The starting design is a nanobody that sits against a DUF4280 domain-containing protein from Amycolatopsis, using all three CDRs and a little framework. Binding effects described here, and the structures behind them, come from computation and have not been measured.

Target: MAFPVTGNGSVECDHHGAVSLPAVSDGRLVVAGGKAVLFAGVLTQPYAKCAAPSPPGVCVTTLPSPPDSGRAARLTVGGAPVLLDSLTATSLPSATPVKVAAGQSVLTAS

Starting nanobody: QVQLVESGGGLVQAEGSLRLSCLVSGDISDLYALGWYRQAPGKQREFVARILYFGVTDYADSVRGRFTISKDNSKKTLYLQMGSLQPEDTAVYYCRLDQYRTYWGQGTQVTVSS

Numbering is sequential along each chain, with no antibody scheme applied. In CDR1, Tyr32 lies against the target's helical Leu43 and Thr44 and hydrogen bonds to its Thr62 backbone. In CDR2, Phe54 and Leu52 cover target strand residues Thr61 and Leu63, respectively. Arg50 hydrogen bonds to the target's Pro64 backbone and touches its Leu63 and Pro67, the latter shared with framework Phe47.

CDR3 faces target loops. Arg96 forms a salt bridge with target Asp68, close to the like charge of target Arg71. Tyr100 rests on target Leu38, Arg101 hydrogen bonds to the target's Gly78 backbone, and Thr102 to its Arg71. Each mutant is built on the incumbent, the best design so far, and compared with it. All edits are in the nanobody.

Tyr100Pro is expected to be a much stronger binder and becomes the incumbent. Proline keeps the contact with target Leu38 and adds target Ala80. A compact, rigid ring plausibly suits this nonpolar patch and steadies CDR3. Elsewhere, Tyr32 trades target Leu43 for Ala40, Arg50 gains a hydrogen bond to the target's Pro67 backbone, and Asp58 meets target Leu63, while Arg101 loses its bond to target Gly78.

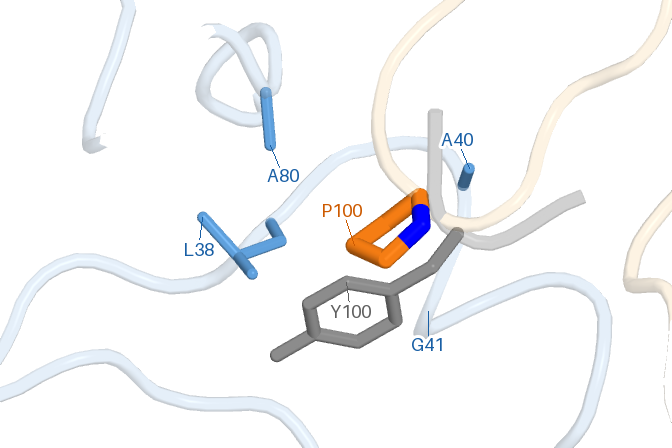
Tyr100Pro beside target Leu38, Ala40, Gly41 and Ala80, with the old side chain gray, the new one orange and target residues blue. The close-ups each come from a single predicted structure, whose polar contacts are dashed; only those that persist from model to model count as bonds in the text.

Tyr32Ile + Phe54Met comes out about level by the score, so the incumbent stays. In the incumbent, Tyr32 covers target Ala40, Gly41 and Thr44, and Phe54 covers target Thr44, Val60 and Thr61. Isoleucine keeps only Thr44, and methionine just grazes Val60. Binder Tyr53 picks up target Thr61 as binder Val56 leaves target Leu92. The aromatic contacts apparently contribute less than their extent suggests.

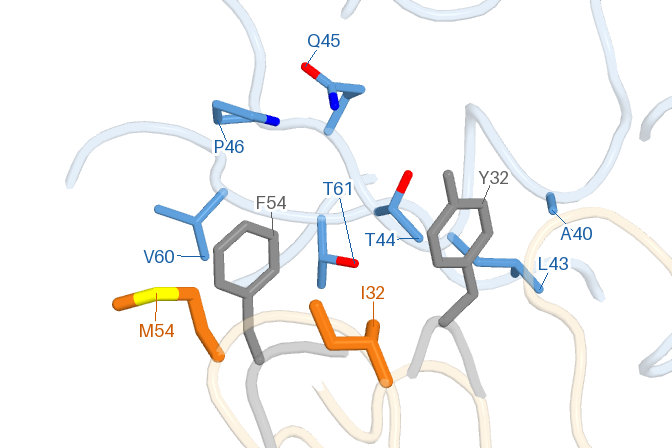
Tyr32Ile + Phe54Met, with target residues including Ala40, Thr44, Val60 and Thr61.

Tyr53Gln + Arg96Tyr is predicted to be harmful and is dropped. Glutamine touches target Thr44 just as Tyr53 does, but Tyr96 gives up the salt bridge to target Asp68 and finds no lasting partner. Tyr32 also loses target Thr44, although Thr102 gains a backbone hydrogen bond with target Gly79. The missing charge pair is the likelier cause, though the edits are not separated.

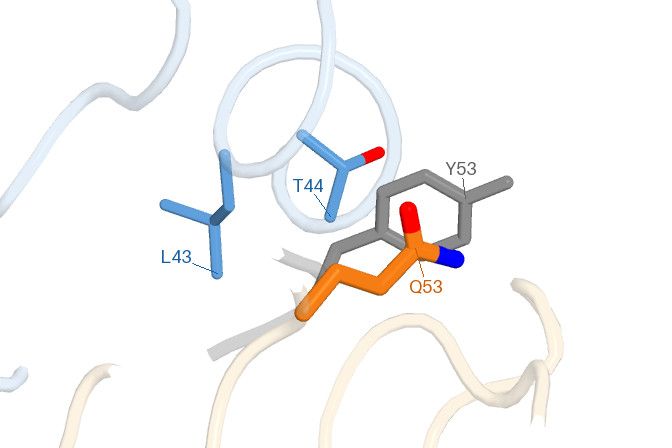
Tyr53Gln near target Leu43 and Thr44.

Tyr32Ser is predicted to be harmless, but brings no gain and is not kept. Serine only brushes target Thr44, where tyrosine spans the helical surface from Ala40 to Thr44. Since this edit stands alone, it is good evidence that the ring at position 32 is dispensable.

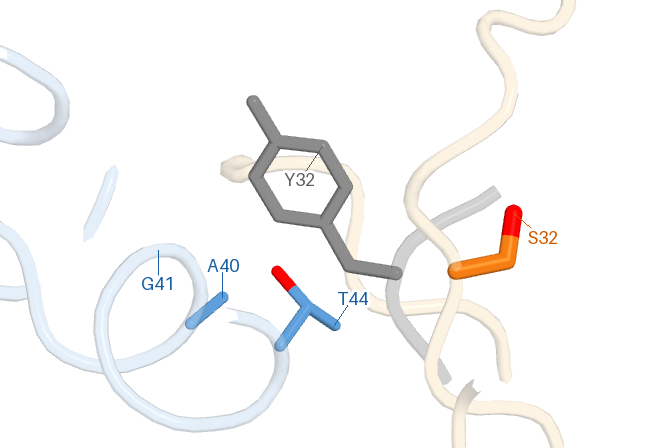
Tyr32Ser facing target Ala40, Gly41 and Thr44.

With Phe54Val + Thr102Lys, the design is expected to be a much weaker binder. Valine retains only target Thr61. Lysine replaces threonine's hydrogen bond to target Arg71 with a salt bridge to target Asp68, but lies against the positive Arg71 to do so. Tyr32 loses target Thr44, Arg50 its bond to target Pro67, and Pro100 its contact with target Leu38. Repulsion may outweigh the new bridge, though either edit could contribute.

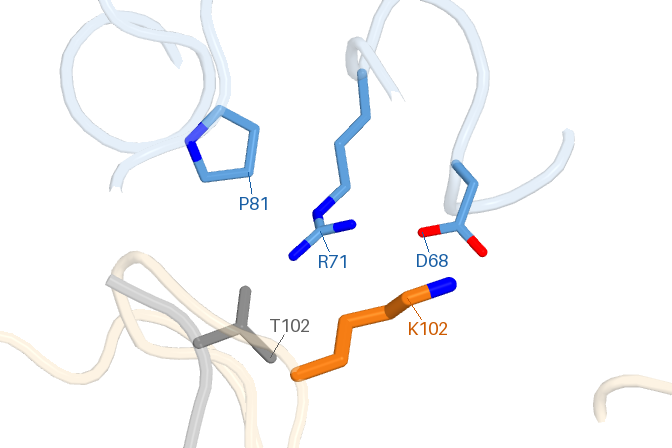
Thr102Lys among target Asp68, Arg71 and Pro81.

Asp58Glu is far inferior by the score. In CDR2, aspartate sits against target Leu63, whereas glutamate makes only glancing contact with target Leu63, Pro64 and Pro67. Tyr32 also slips off target Ala40. A longer acid may fit poorly beside this nonpolar stretch, but the contacts do not fully explain so large a loss.

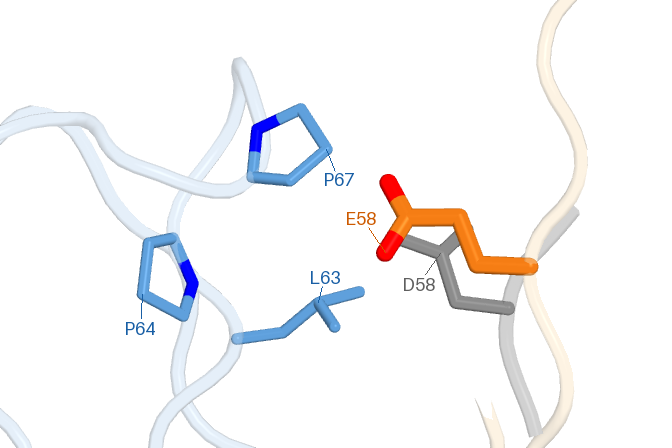
Asp58Glu alongside target Leu63, Pro64 and Pro67.

Asp58Tyr is predicted to be very harmful. An aromatic ring might seem a better partner than aspartate for target Leu63, yet the mutant has no reliable modelled placement, so its contacts cannot be read. Both replacements are larger than aspartate, which suggests limited room here. Asp58 stays.

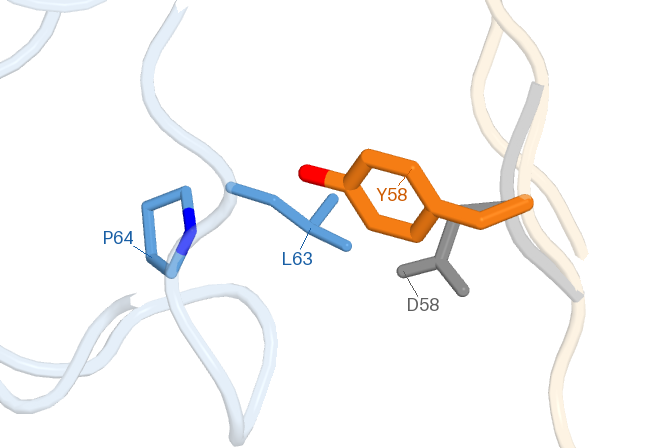
Asp58Tyr laid onto the earlier design's pose, near target Leu63 and Pro64.

Tyr32Val + Phe54Val leaves predicted binding essentially unchanged, and the incumbent stands. The broad aromatic contacts shrink to light touches, Val32 on target Thr44 and Val54 on target Val60. Again Tyr53 reaches target Thr61 and Val56 leaves target Leu92. Because Val54 is tolerated here, Thr102Lys becomes the stronger suspect in the earlier pairing.

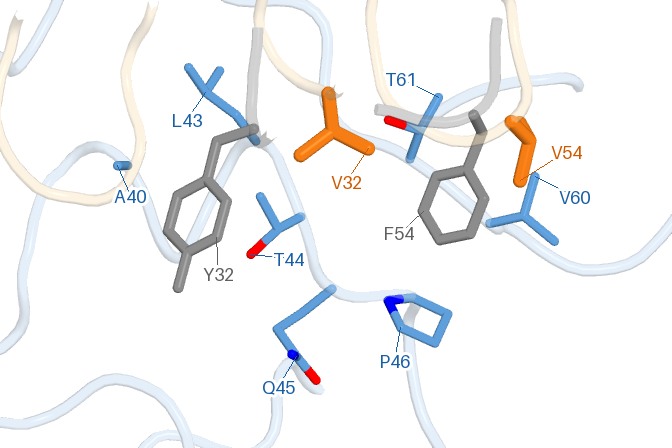
Tyr32Val + Phe54Val, with target residues including Ala40, Thr44, Val60 and Thr61.

Pro100Tyr + Arg101His is expected to be a far weaker binder. The restored tyrosine only skims target Leu38, Ala40, Gly41 and Ala80, without proline's firm seat on Leu38 and Ala80. Histidine touches target Ala80, where arginine lies against Gly79. Binder Leu31 gains target Thr44, but Tyr32 loses target Ala40 and Thr44, and Arg50 its bond to target Pro67. This agrees with the earlier preference for proline, although histidine may share the blame.

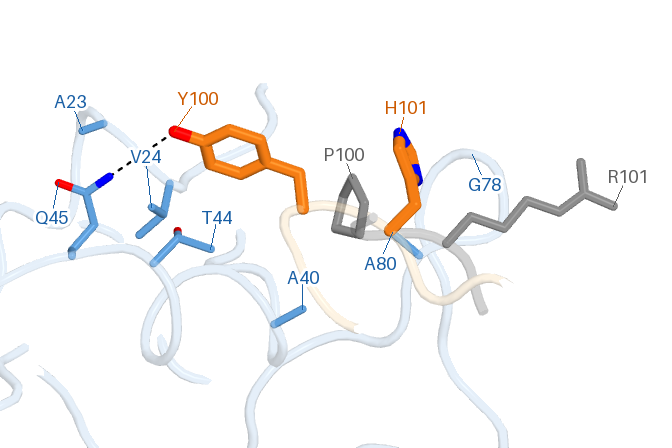
Pro100Tyr + Arg101His, with target residues including Ala40, Thr44, Gly78 and Ala80.

By the score, Arg96Phe is far inferior. Phenylalanine cannot replace arginine's salt bridge to target Asp68, and no dependable binding arrangement emerges. This single edit shows that Arg96 matters in the model, presumably because the bridge is worth more than the cost of sitting near target Arg71.

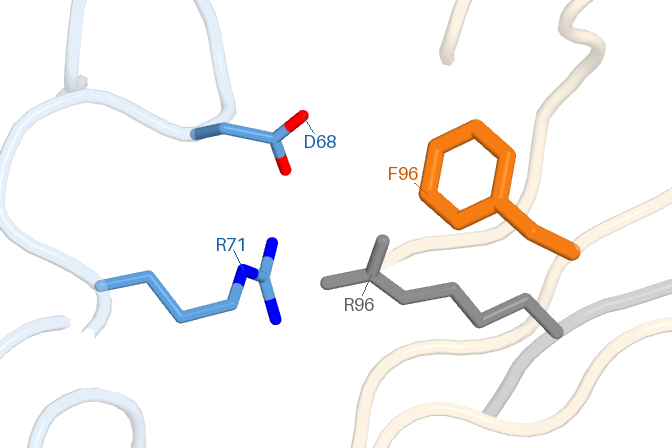
Arg96Phe by target Asp68 and Arg71.

Arg101Phe also proves strongly harmful in the prediction. The ring spreads over target Gly78, Gly79 and Ala80, where arginine touches only Gly79. Meanwhile, Pro100 loses target Leu38 and Tyr32 loses target Ala40. The inference is that a rigid ring on this loop shifts its neighbours out of position, so more local contact makes a poorer overall fit.

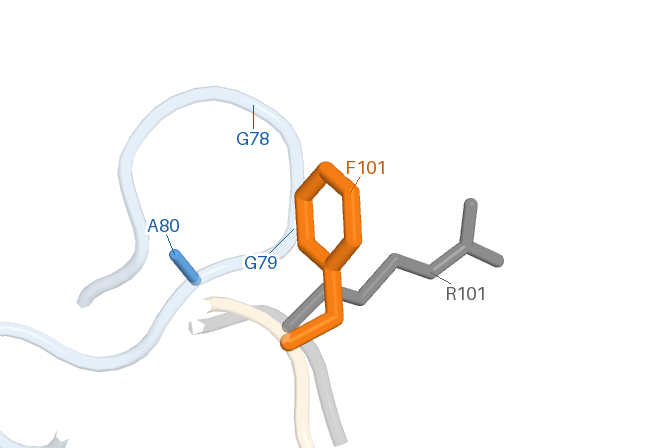
Arg101Phe against target Gly78, Gly79 and Ala80.

Tyr53Ala + Phe54Arg is expected to be a stronger binder and takes over as the incumbent. Alanine keeps tyrosine's contact with target Thr44. Arginine still lies against target Val60, as phenylalanine does, and adds hydrogen bonds to the target backbone at Thr44 and Val60. Binder Val56 gains target Thr61. Arginine is well suited to reaching exposed carbonyls, a plausible source of the gain, but the smaller residue at 53 may help too.

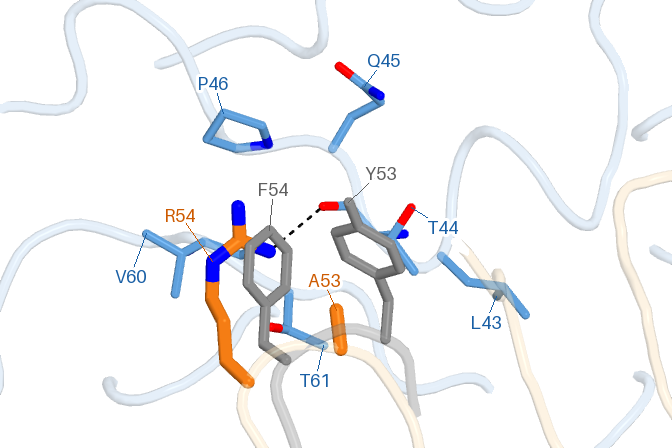
Tyr53Ala + Phe54Arg, with target residues including Leu43, Thr44, Val60 and Thr61.

Ala53Ile + Arg54Thr is inferior by the score to this new incumbent. Both new side chains touch target Thr44, but arginine's backbone hydrogen bonds are gone, probably beyond the reach of a short threonine. Val56 loses target Thr61, and Pro100 loses target Leu38 and Ala80. Added bulk at 53 could also contribute.

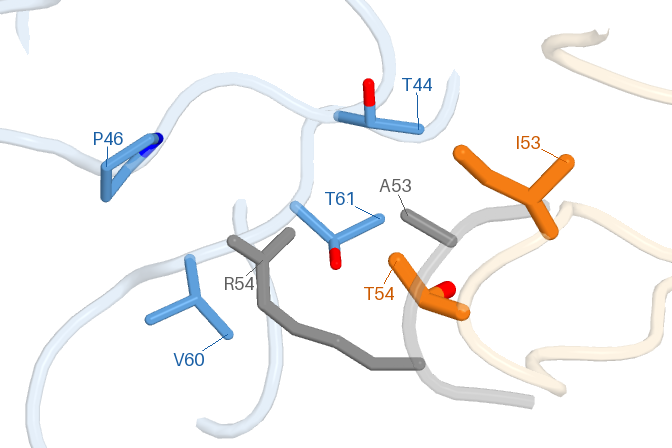
Ala53Ile + Arg54Thr near target Thr44, Pro46, Val60 and Thr61.

For Arg50Ala + Ala53Val, the expectation is a weaker binder. Alanine makes no sustained contact, leaving behind arginine's hydrogen bonds to the target backbone at Pro64 and Pro67. Valine keeps target Thr44 and adds Thr61, which binder Val56 loses. CDR3 gains contacts, with Arg96 against target Arg71, Asp98 forming a salt bridge to it, and Thr102 bonding to the target's Gly79 backbone. These do not compensate, perhaps because the proline-rich stretch is left less covered.

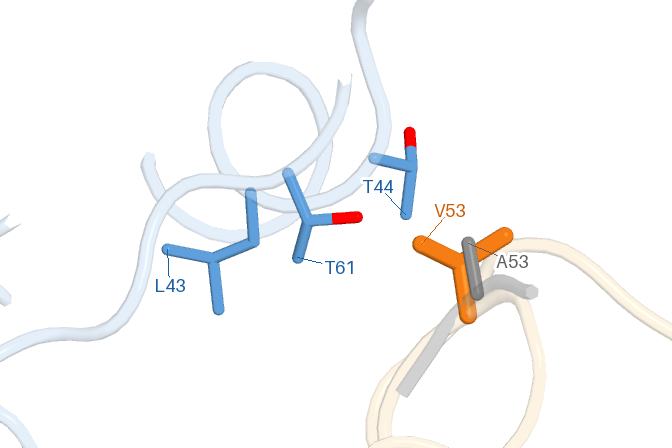
Ala53Val beside target Leu43, Thr44 and Thr61.

Tyr32Lys + Arg50Trp is superior by the score and becomes the incumbent. Lysine covers target Ala40, Gly41 and Thr44, as tyrosine does. Tryptophan gives up arginine's backbone hydrogen bonds but lies across target Phe39, Pro64, Pro67 and Asp68, and broad aromatic faces generally suit proline rings.

Arg54 adds a hydrogen bond to target Thr61, Arg96 settles against target Arg71, and Asp98 forms a salt bridge with that same arginine. Val56 loses target Thr61 and Asp58 loses target Leu63. Given the tolerance at position 32, tryptophan is the likelier contributor, though neither edit is tested alone.

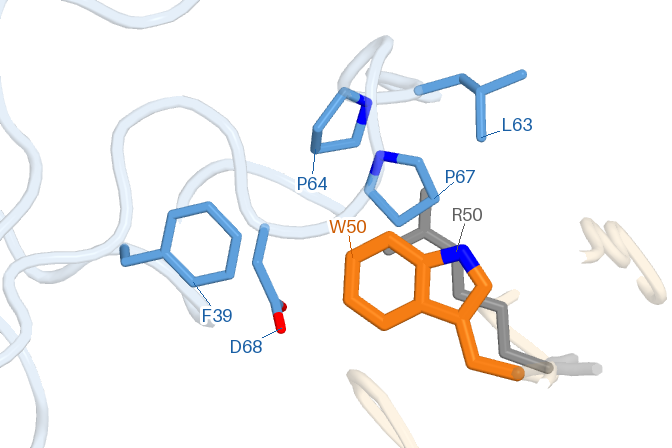
Arg50Trp with target Phe39, Leu63, Pro64, Pro67 and Asp68.

Arg54Ile + Arg96Trp is predicted to be severely harmful and is discarded. The new side chains can supply neither Arg54's hydrogen bonds to target Thr44, Val60 and Thr61 nor Arg96's salt bridge to target Asp68, and the modelled complex is too uncertain to interpret. Their shares are unknown, but every mutant with an aromatic residue at 96 fares worse than its incumbent.

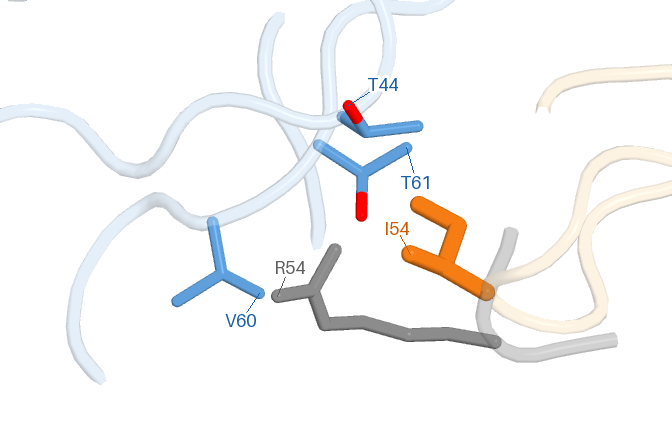
Arg54Ile laid onto the earlier design's pose, near target Thr44, Val60 and Thr61.

The best design overall carries Tyr32Lys + Arg50Trp + Tyr53Ala + Phe54Arg + Tyr100Pro. It is expected to be a much stronger binder than the start, and its interface is predicted with confidence.

Final nanobody: QVQLVESGGGLVQAEGSLRLSCLVSGDISDLKALGWYRQAPGKQREFVAWILARGVTDYADSVRGRFTISKDNSKKTLYLQMGSLQPEDTAVYYCRLDQPRTYWGQGTQVTVSS

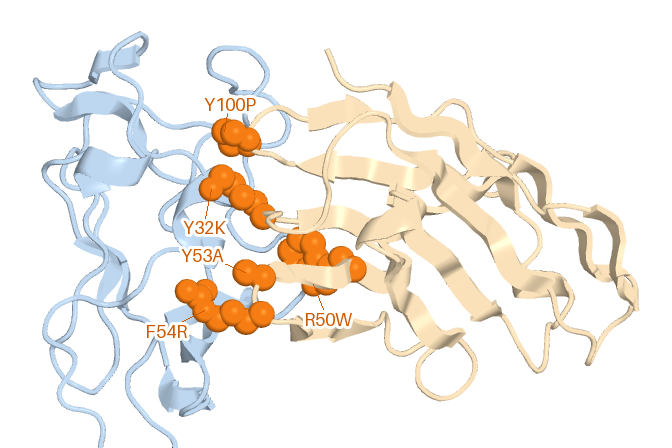
The whole final complex, with the target pale blue, the binder pale orange and side chains that differ from the start as orange spheres.

Against this target, the predictions favor a CDR3 with compact Pro100 on target Leu38 and Ala80, and Arg101 along target Gly79. They favor complementary partners for the charged loop, with Arg96 and framework Tyr37 engaging target Asp68, and Asp98 and Thr102 engaging target Arg71. Pro100, Arg96 and Arg101 have the support of single edits.

In CDR2, with evidence from paired edits only, they favor a broad aromatic at 50 over target Phe39, Pro64 and Pro67, next to framework Phe47. They also favor a long hydrogen bond donor at 54 for target Thr44, Val60 and Thr61, with small Ala53 beside it. Position 32 accepts varied side chains. The changes to avoid are aromatics at 96 or 101, tyrosine at 100, larger residues at 58 (tested only while Arg50 is present), and probably alanine at 50 or a positive charge at 102.